# Nanobody mutations at the helix and strand of an Hfq-related protein

A tryptophan, flanked on its strand by a glutamate and a tyrosine, marks the binding site on the target, an Hfq-related domain-containing protein from Acidobacteriota. A neighbouring glutamine-bearing helix completes the site. The binder is a 122-residue nanobody, numbered sequentially rather than by an antibody scheme. All structures and binding outcomes here are computed, and none has been measured.

Target sequence: MGMGKRAAPPEQTNAENFYYQKQMQSRTPMVIVLRDGEEVHGIIEWYDKQCIKVNRENGEANLMIYKPAIKYMYKEGEGS

Starting nanobody: QVQLQESGGGLVQAGGSLRLSCAASGTTLSDKAMGWYRQAPGKERELVASISSFGLTDYADSVKGRFTISRDNAKNTVYLQMNSLKPEDTAVYYCAVGPVFYARYEDAYDYWGQGTQVTVSS

Co-folded model of the target and the binder:
């Protein structure tokens, strides 16, 4: 009778997108750790499927980072 | 050839309402960020409202509670509902689209409309 009323939950969530959107909306300073160990400090300006654009301060170039180069990221100050 | 066509501007009395529309051709908006910017004479262009590909909205503090951005992906169109208009809202309003899911900075937008004048009389 109600068959087909409820779709199964999606196999994929959008948790990555929600994380980016949350940090970008508040303009959270981020630490992005690359797979070679380089740390990038900045605010995420935009992102798409493949890339994250990060604005940096102190005369450093802004970076478009390809997501496969990223090891992990976190909010600046969370480790202190 | 991406094109953005703005409409709905005009002259309105303070306290009134306008609804701006921005119809896109040459691209599909459903996976893109859209924004409305405005520029008053002698001032820098400023963000009014933006909407991510997932529907997350941002507003300038000066318009929060009065303006609402929305999108209709089936019509490939983004809207700006402007209520309780003030003389300070007088400006040319520009629609913009970026090939990104979400943008917090103007330089993420690659295509811009020609602008529509909004004039709010006191």

In the starting model, the binder's CDR2 loop lies against the target helix at N17, Q21 and Q25. CDR3 runs along target E45, W46 and Y47 and also reaches the helix. Every mutation is in the nanobody and is made on the running best, initially the starting design.

Mutant 1. Against the running best, D107E likely loses on binding by a wide margin. D107 in CDR3 sits near the like-charged target E45, and glutamate keeps that charge on a longer side chain. The mutant has no reliable modelled placement, so contacts cannot explain the loss.

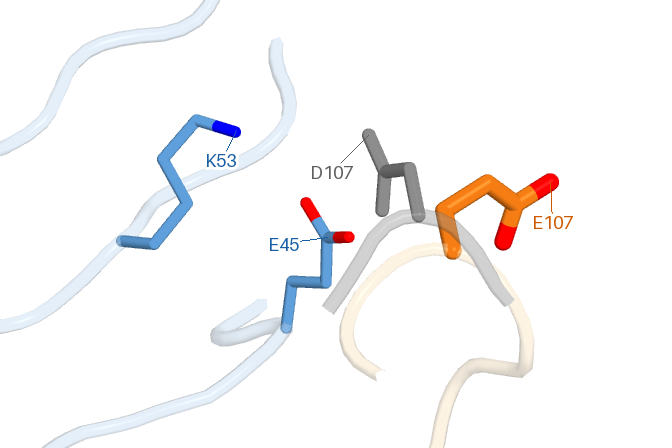
D107E near target E45 and K53, with the old side chain gray, the new one orange and target residues blue. Throughout, dashed lines are the polar contacts of just the one model drawn; only those that persist from model to model count as bonds in the text.

Mutant 2. The A103S variant's engagement with the target likely remains steady. A103 only grazes target M24, E45 and W46, whereas serine hydrogen-bonds to the E45 backbone and rests against W46. Binder D58 and Y102 lose hydrogen bonds to target Q25 and Y47, respectively, which may cancel the gain. The mutation is not kept.

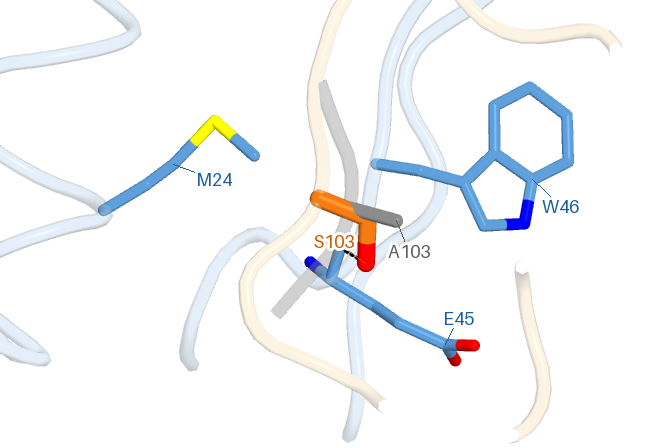
A103S with target M24, E45 and W46.

Mutant 3. In the T57A/Y102R/D107L variant, the binder's predicted hold on the target is much weaker. T57 bonds to target Q25 through its backbone, which alanine retains, and leucine removes the acid near target E45. Arginine replaces a ring lying against target Q21, M24 and Y47. That is a plausible cost, but no dependable complex emerges to confirm it.

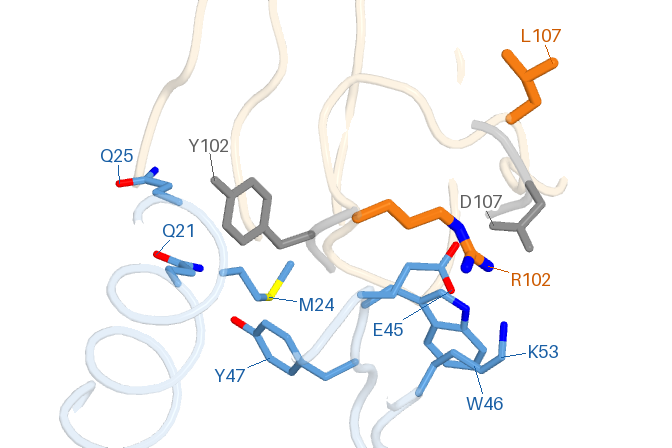
Y102R and D107L with target Q21, M24, E45 and Y47.

Mutant 4. D58L/F101I/A103R likely loses heavily to the running best. Leucine cannot make the D58 hydrogen bond to target Q25, isoleucine removes the ring that covers target Y47, D48 and K49, and arginine may crowd the space beside target W46. The binding geometry is uncertain, and the three effects cannot be separated.

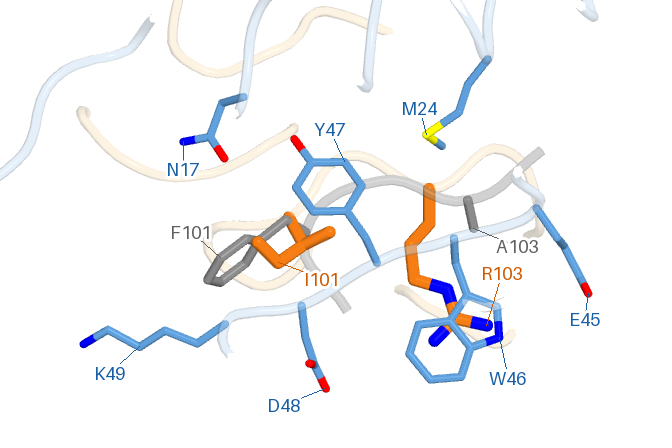
F101I and A103R with target E45, W46, Y47, D48 and K49.

Mutant 5. The V100F variant's engagement likely fades. V100 in CDR3 rests on target W46, while the phenylalanine mutant finds no convincing position. The larger ring may not fit where the compact valine does.

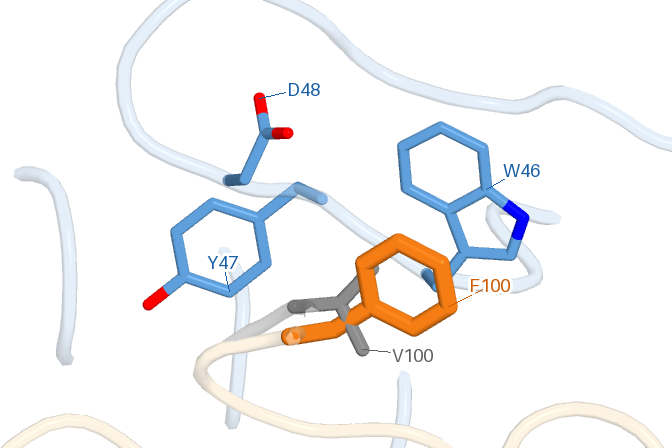
V100F with target W46, Y47 and D48.

Mutant 6. In F54Y/Y102W/Y105R, the predicted hold is weaker. F54 contacts target N17 and Q21, and Y105 contacts target E45 and N55. Arginine could in principle pair with E45, but the model supports no definite arrangement. Tryptophan may be too bulky at 102, although no mutation is isolated.

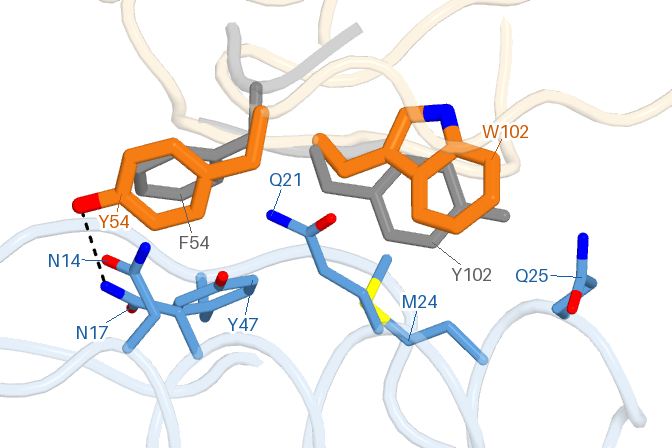
Y102W and F54Y with target N17, Q21, M24 and Y47.

Mutant 7. Against the running best, L56D/P99A/R104H likely loses badly. Aspartate puts a charge where L56 leans on target Q21 and Q25. Alanine loosens CDR3 at a proline that brushes target D48. Histidine lacks the reach of R104, which hydrogen-bonds to the backbone of target M24 and Q25. Any of these could contribute, and the new contacts are unresolved.

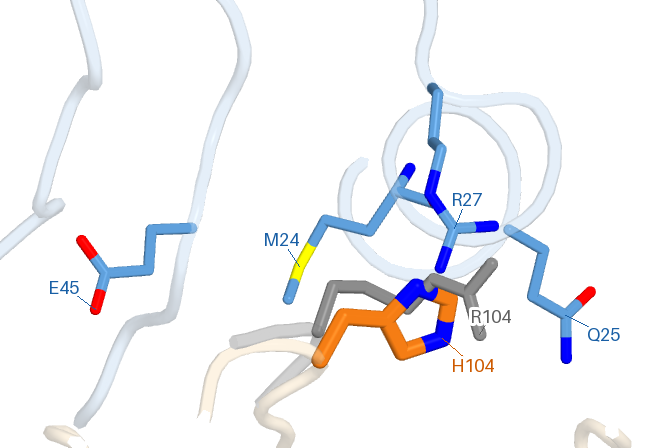
R104H with target M24, Q25, R27 and E45.

Mutant 8. The engagement of V100S/F101W/Y105H likely fades sharply. Serine offers target W46 less nonpolar surface than valine, tryptophan enlarges the ring beside target Y47, and histidine shrinks the one against target E45. Without a trustworthy complex, the cause stays open.

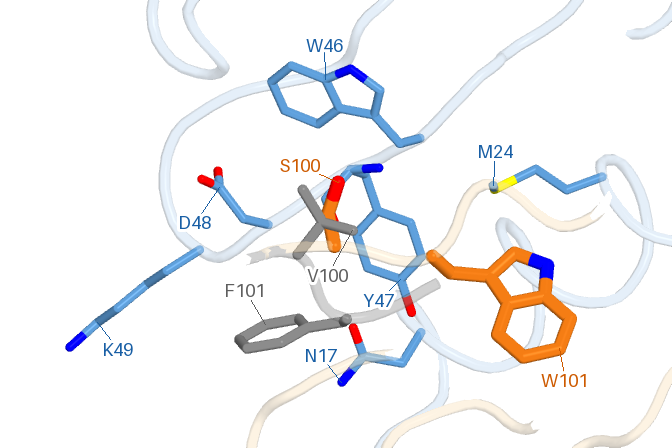
F101W and V100S, laid onto the earlier design's pose, with target W46, Y47, D48 and K49.

Mutant 9. In F101Y/A103S/D107E, the modelled hold is stronger, and this variant becomes the running best. Y101 keeps the phenylalanine's contacts with target Y47, D48 and K49, including the backbone pairing with Y47. S103 bonds to the target E45 backbone and touches W46, while E107 stays near E45. Binder T57 and Y102 lose backbone bonds to target Q25 and Y47, respectively.

Neither A103S nor D107E helps alone, which points to the tyrosine or to the combination. Its hydroxyl may suit the charged loop at target D48 and K49, but the contacts do not account for the gain.

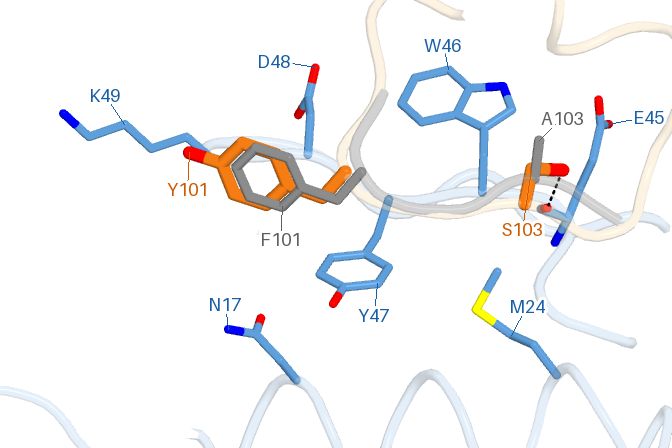
F101Y and A103S with target E45, W46, Y47, D48 and K49.

Mutant 10. Y102L likely falls far behind the running best on binding. Y102 bridges the target's helix and strand by touching Q21, M24 and Y47, and with leucine the nanobody cannot be placed reliably. This single change suggests that hydrophobicity alone is insufficient and that the tyrosine's shape or hydroxyl matters.

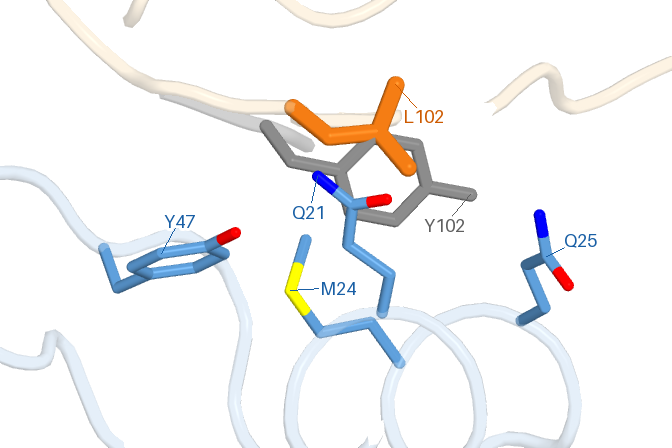
Y102L with target Q21, M24, Q25 and Y47.

Mutant 11. The T57H/Y101K/R104Y variant's engagement likely drops steeply. At this stage the T57 backbone bonds to target Q21, and R104 lies against target Q25. Both positions receive rings, while 101 trades its ring for a flexible cation near target D48 and K49. No clear binding mode results, and the lost ring is one possible cause.

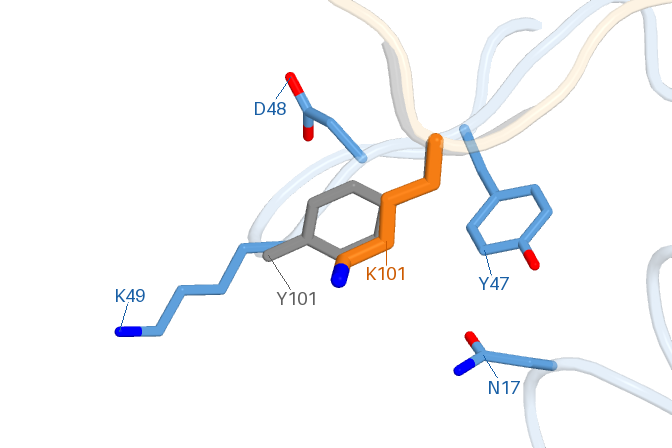
Y101K with target N17, Y47, D48 and K49.

Mutant 12. In Y101L/S103A/E107D, the predicted hold is far weaker. Two mutations restore starting residues, removing the serine's bond to target E45 and shortening the nearby acid. The variant is therefore the starting design with leucine at 101, yet it lacks that design's defined interface. This suggests that target Y47, D48 and K49 are better served by a flat ring.

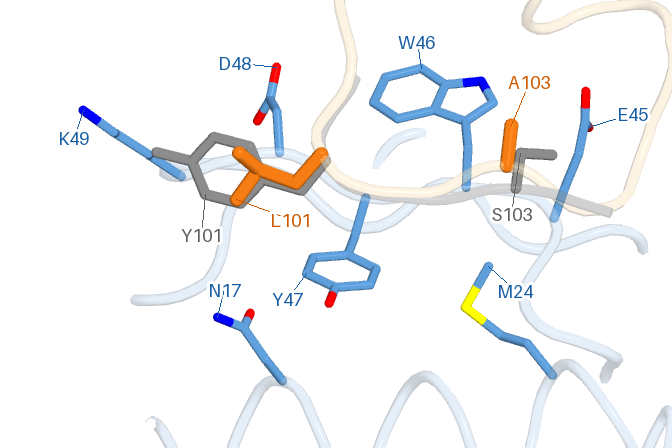
Y101L and S103A with target E45, W46, Y47, D48 and K49.

Mutant 13. Against the running best, L56G/Y102T/R104K likely loses by a large margin. Glycine removes the side chain touching target Q21, threonine is probably too short to span helix and strand, and lysine keeps the positive charge beside target Q25. The complex is poorly defined, consistent with the earlier replacements of Y102.

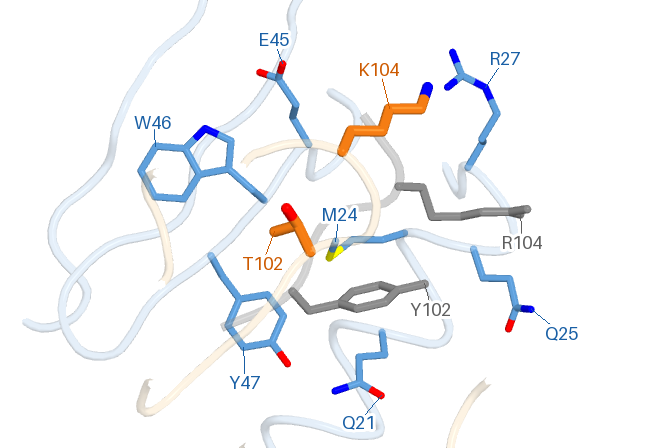
Y102T and R104K with target Q21, M24, Q25, R27 and Y47.

Mutant 14. The engagement of Y101W/S103F/A108Y likely fades markedly. S103 and A108 are small residues against target W46, and Y101 lies beside target Y47. Enlarging all three may overfill this surface, though no credible placement is available to show a clash.

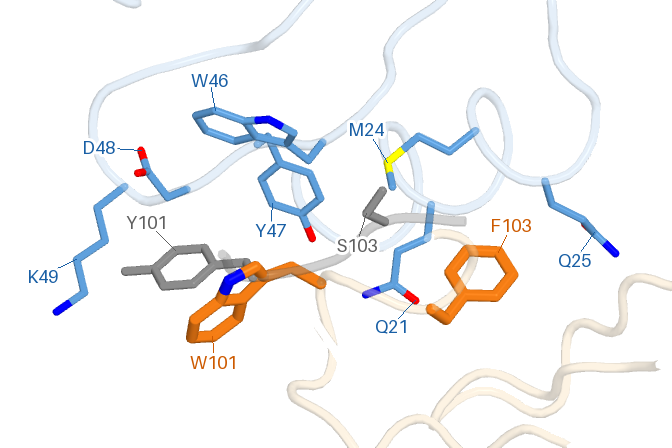
Y101W and S103F with target M24, W46, Y47 and K49.

Mutant 15. In the S52P variant, the predicted hold is stronger, and the mutation is carried forward. S52 in CDR2 scarcely reaches target Q21, whereas proline sits against it. The backbones of binder F54 and L56 gain hydrogen bonds to Q21, and the L56 side chain exchanges contact with Q21 for target K22. Proline restricts backbone motion, so it may hold the loop in a shape that fits the helix.

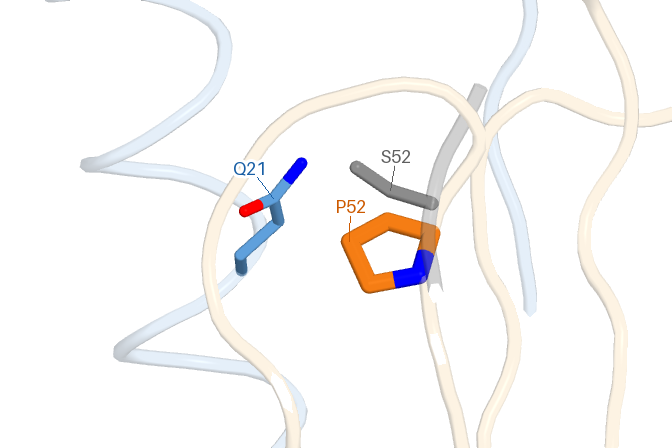
S52P with target Q21.

Mutant 16. L56P/Y101R/Y105H likely loses heavily against the running best. L56 now contacts target F18 and K22 and bonds through its backbone to Q21 and Q25. Proline has no amide hydrogen and could disrupt that arrangement. The variant also removes the ring beside target Y47 and shrinks the one at target E45, and its position on the target is uncertain.

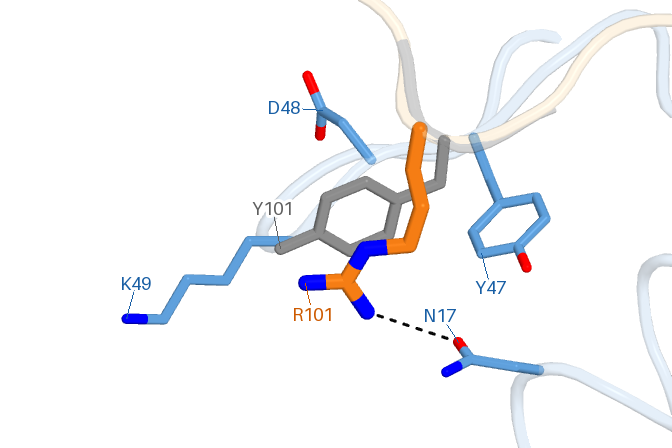
Y101R with target N17, Y47, D48 and K49.

Mutant 17. The F54Y/R104I/Y105T variant's engagement likely intensifies greatly, making it the running best. Y54 keeps its contact with target N14 and its backbone bond to Q21, and adds target F18. R104 had lain against target Q25, close to the like-charged R27. I104 instead nestles against target M24, R27 and E45 and pairs backbones with E45. T105 adds a hydrogen bond to E45, which Y105 only touched, while binder S103 loses its contacts with E45 and W46.

Relief of charge repulsion and closer pairing with the strand plausibly contribute, but no one mutation can be credited.

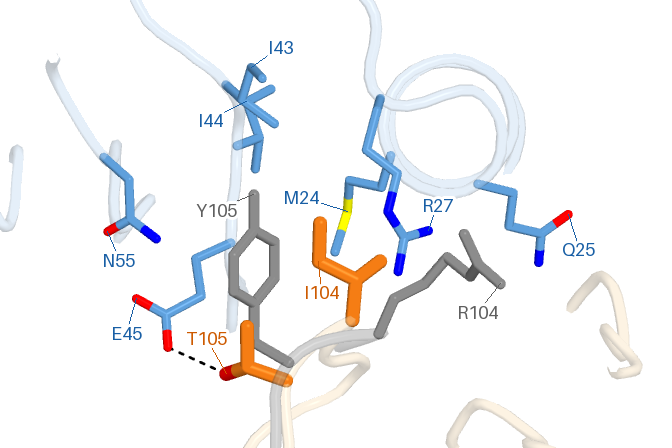
R104I and Y105T with target M24, Q25, R27 and E45.

Mutant 18. In G55R/Y102F/T105D, the predicted hold is much weaker. Arginine adds bulk where binder G55 skims target F18 and Q21. Y102 now hydrogen-bonds to target Q25, and phenylalanine lacks its hydroxyl. Aspartate places a negative charge where T105 bonds to target E45. Each is a possible liability, and no reliable complex distinguishes them.

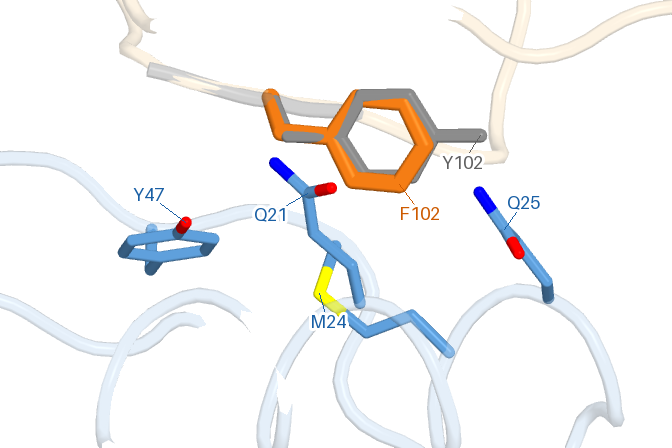
Y102F with target Q21, M24, Q25 and Y47.

The best design overall is mutant 17, which carries S52P/F54Y/F101Y/A103S/R104I/Y105T/D107E. Its interface is modelled with confidence, and it is predicted to bind far better than the starting nanobody.

Final nanobody: QVQLQESGGGLVQAGGSLRLSCAASGTTLSDKAMGWYRQAPGKERELVASIPSYGLTDYADSVKGRFTISRDNAKNTVYLQMNSLKPEDTAVYYCAVGPVYYSITEEAYDYWGQGTQVTVSS

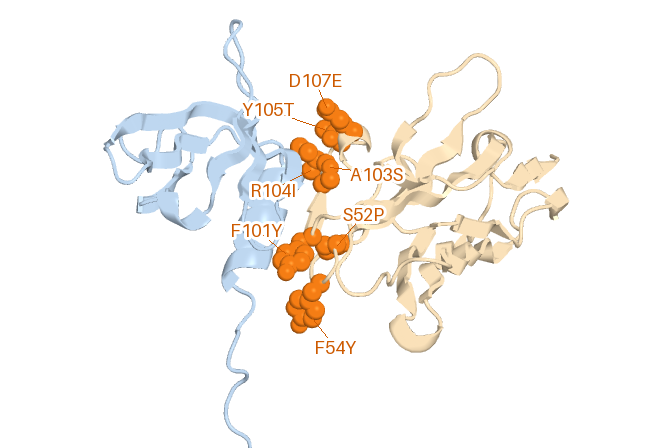
The final complex, with the target pale blue, the binder pale orange and side chains that differ from the start as orange spheres.

The predictions favor a binder that grips the target's helix and strand together. On the helix, they favor proline at binder position 52, a CDR2 backbone free to bond with target Q21 and Q25, and tyrosine at 54 and leucine at 56 against target F18. Along the strand, CDR3 pairs its backbone with target E45 and Y47. It does best with a tyrosine-sized ring at 101, the bridging tyrosine at 102, and compact residues at 100 and 108 over target W46. An uncharged, branched residue at 104 and a small hydrogen-bonding one at 105 suit target R27 and E45, although that evidence comes from combined mutations.

The predictions disfavor replacing Y102, losing the ring at 101 and adding bulk against target W46. Charges at 104 and 105 that match the neighbouring target residue also appear best avoided, though binder E107 is tolerated near target E45 in the final combination.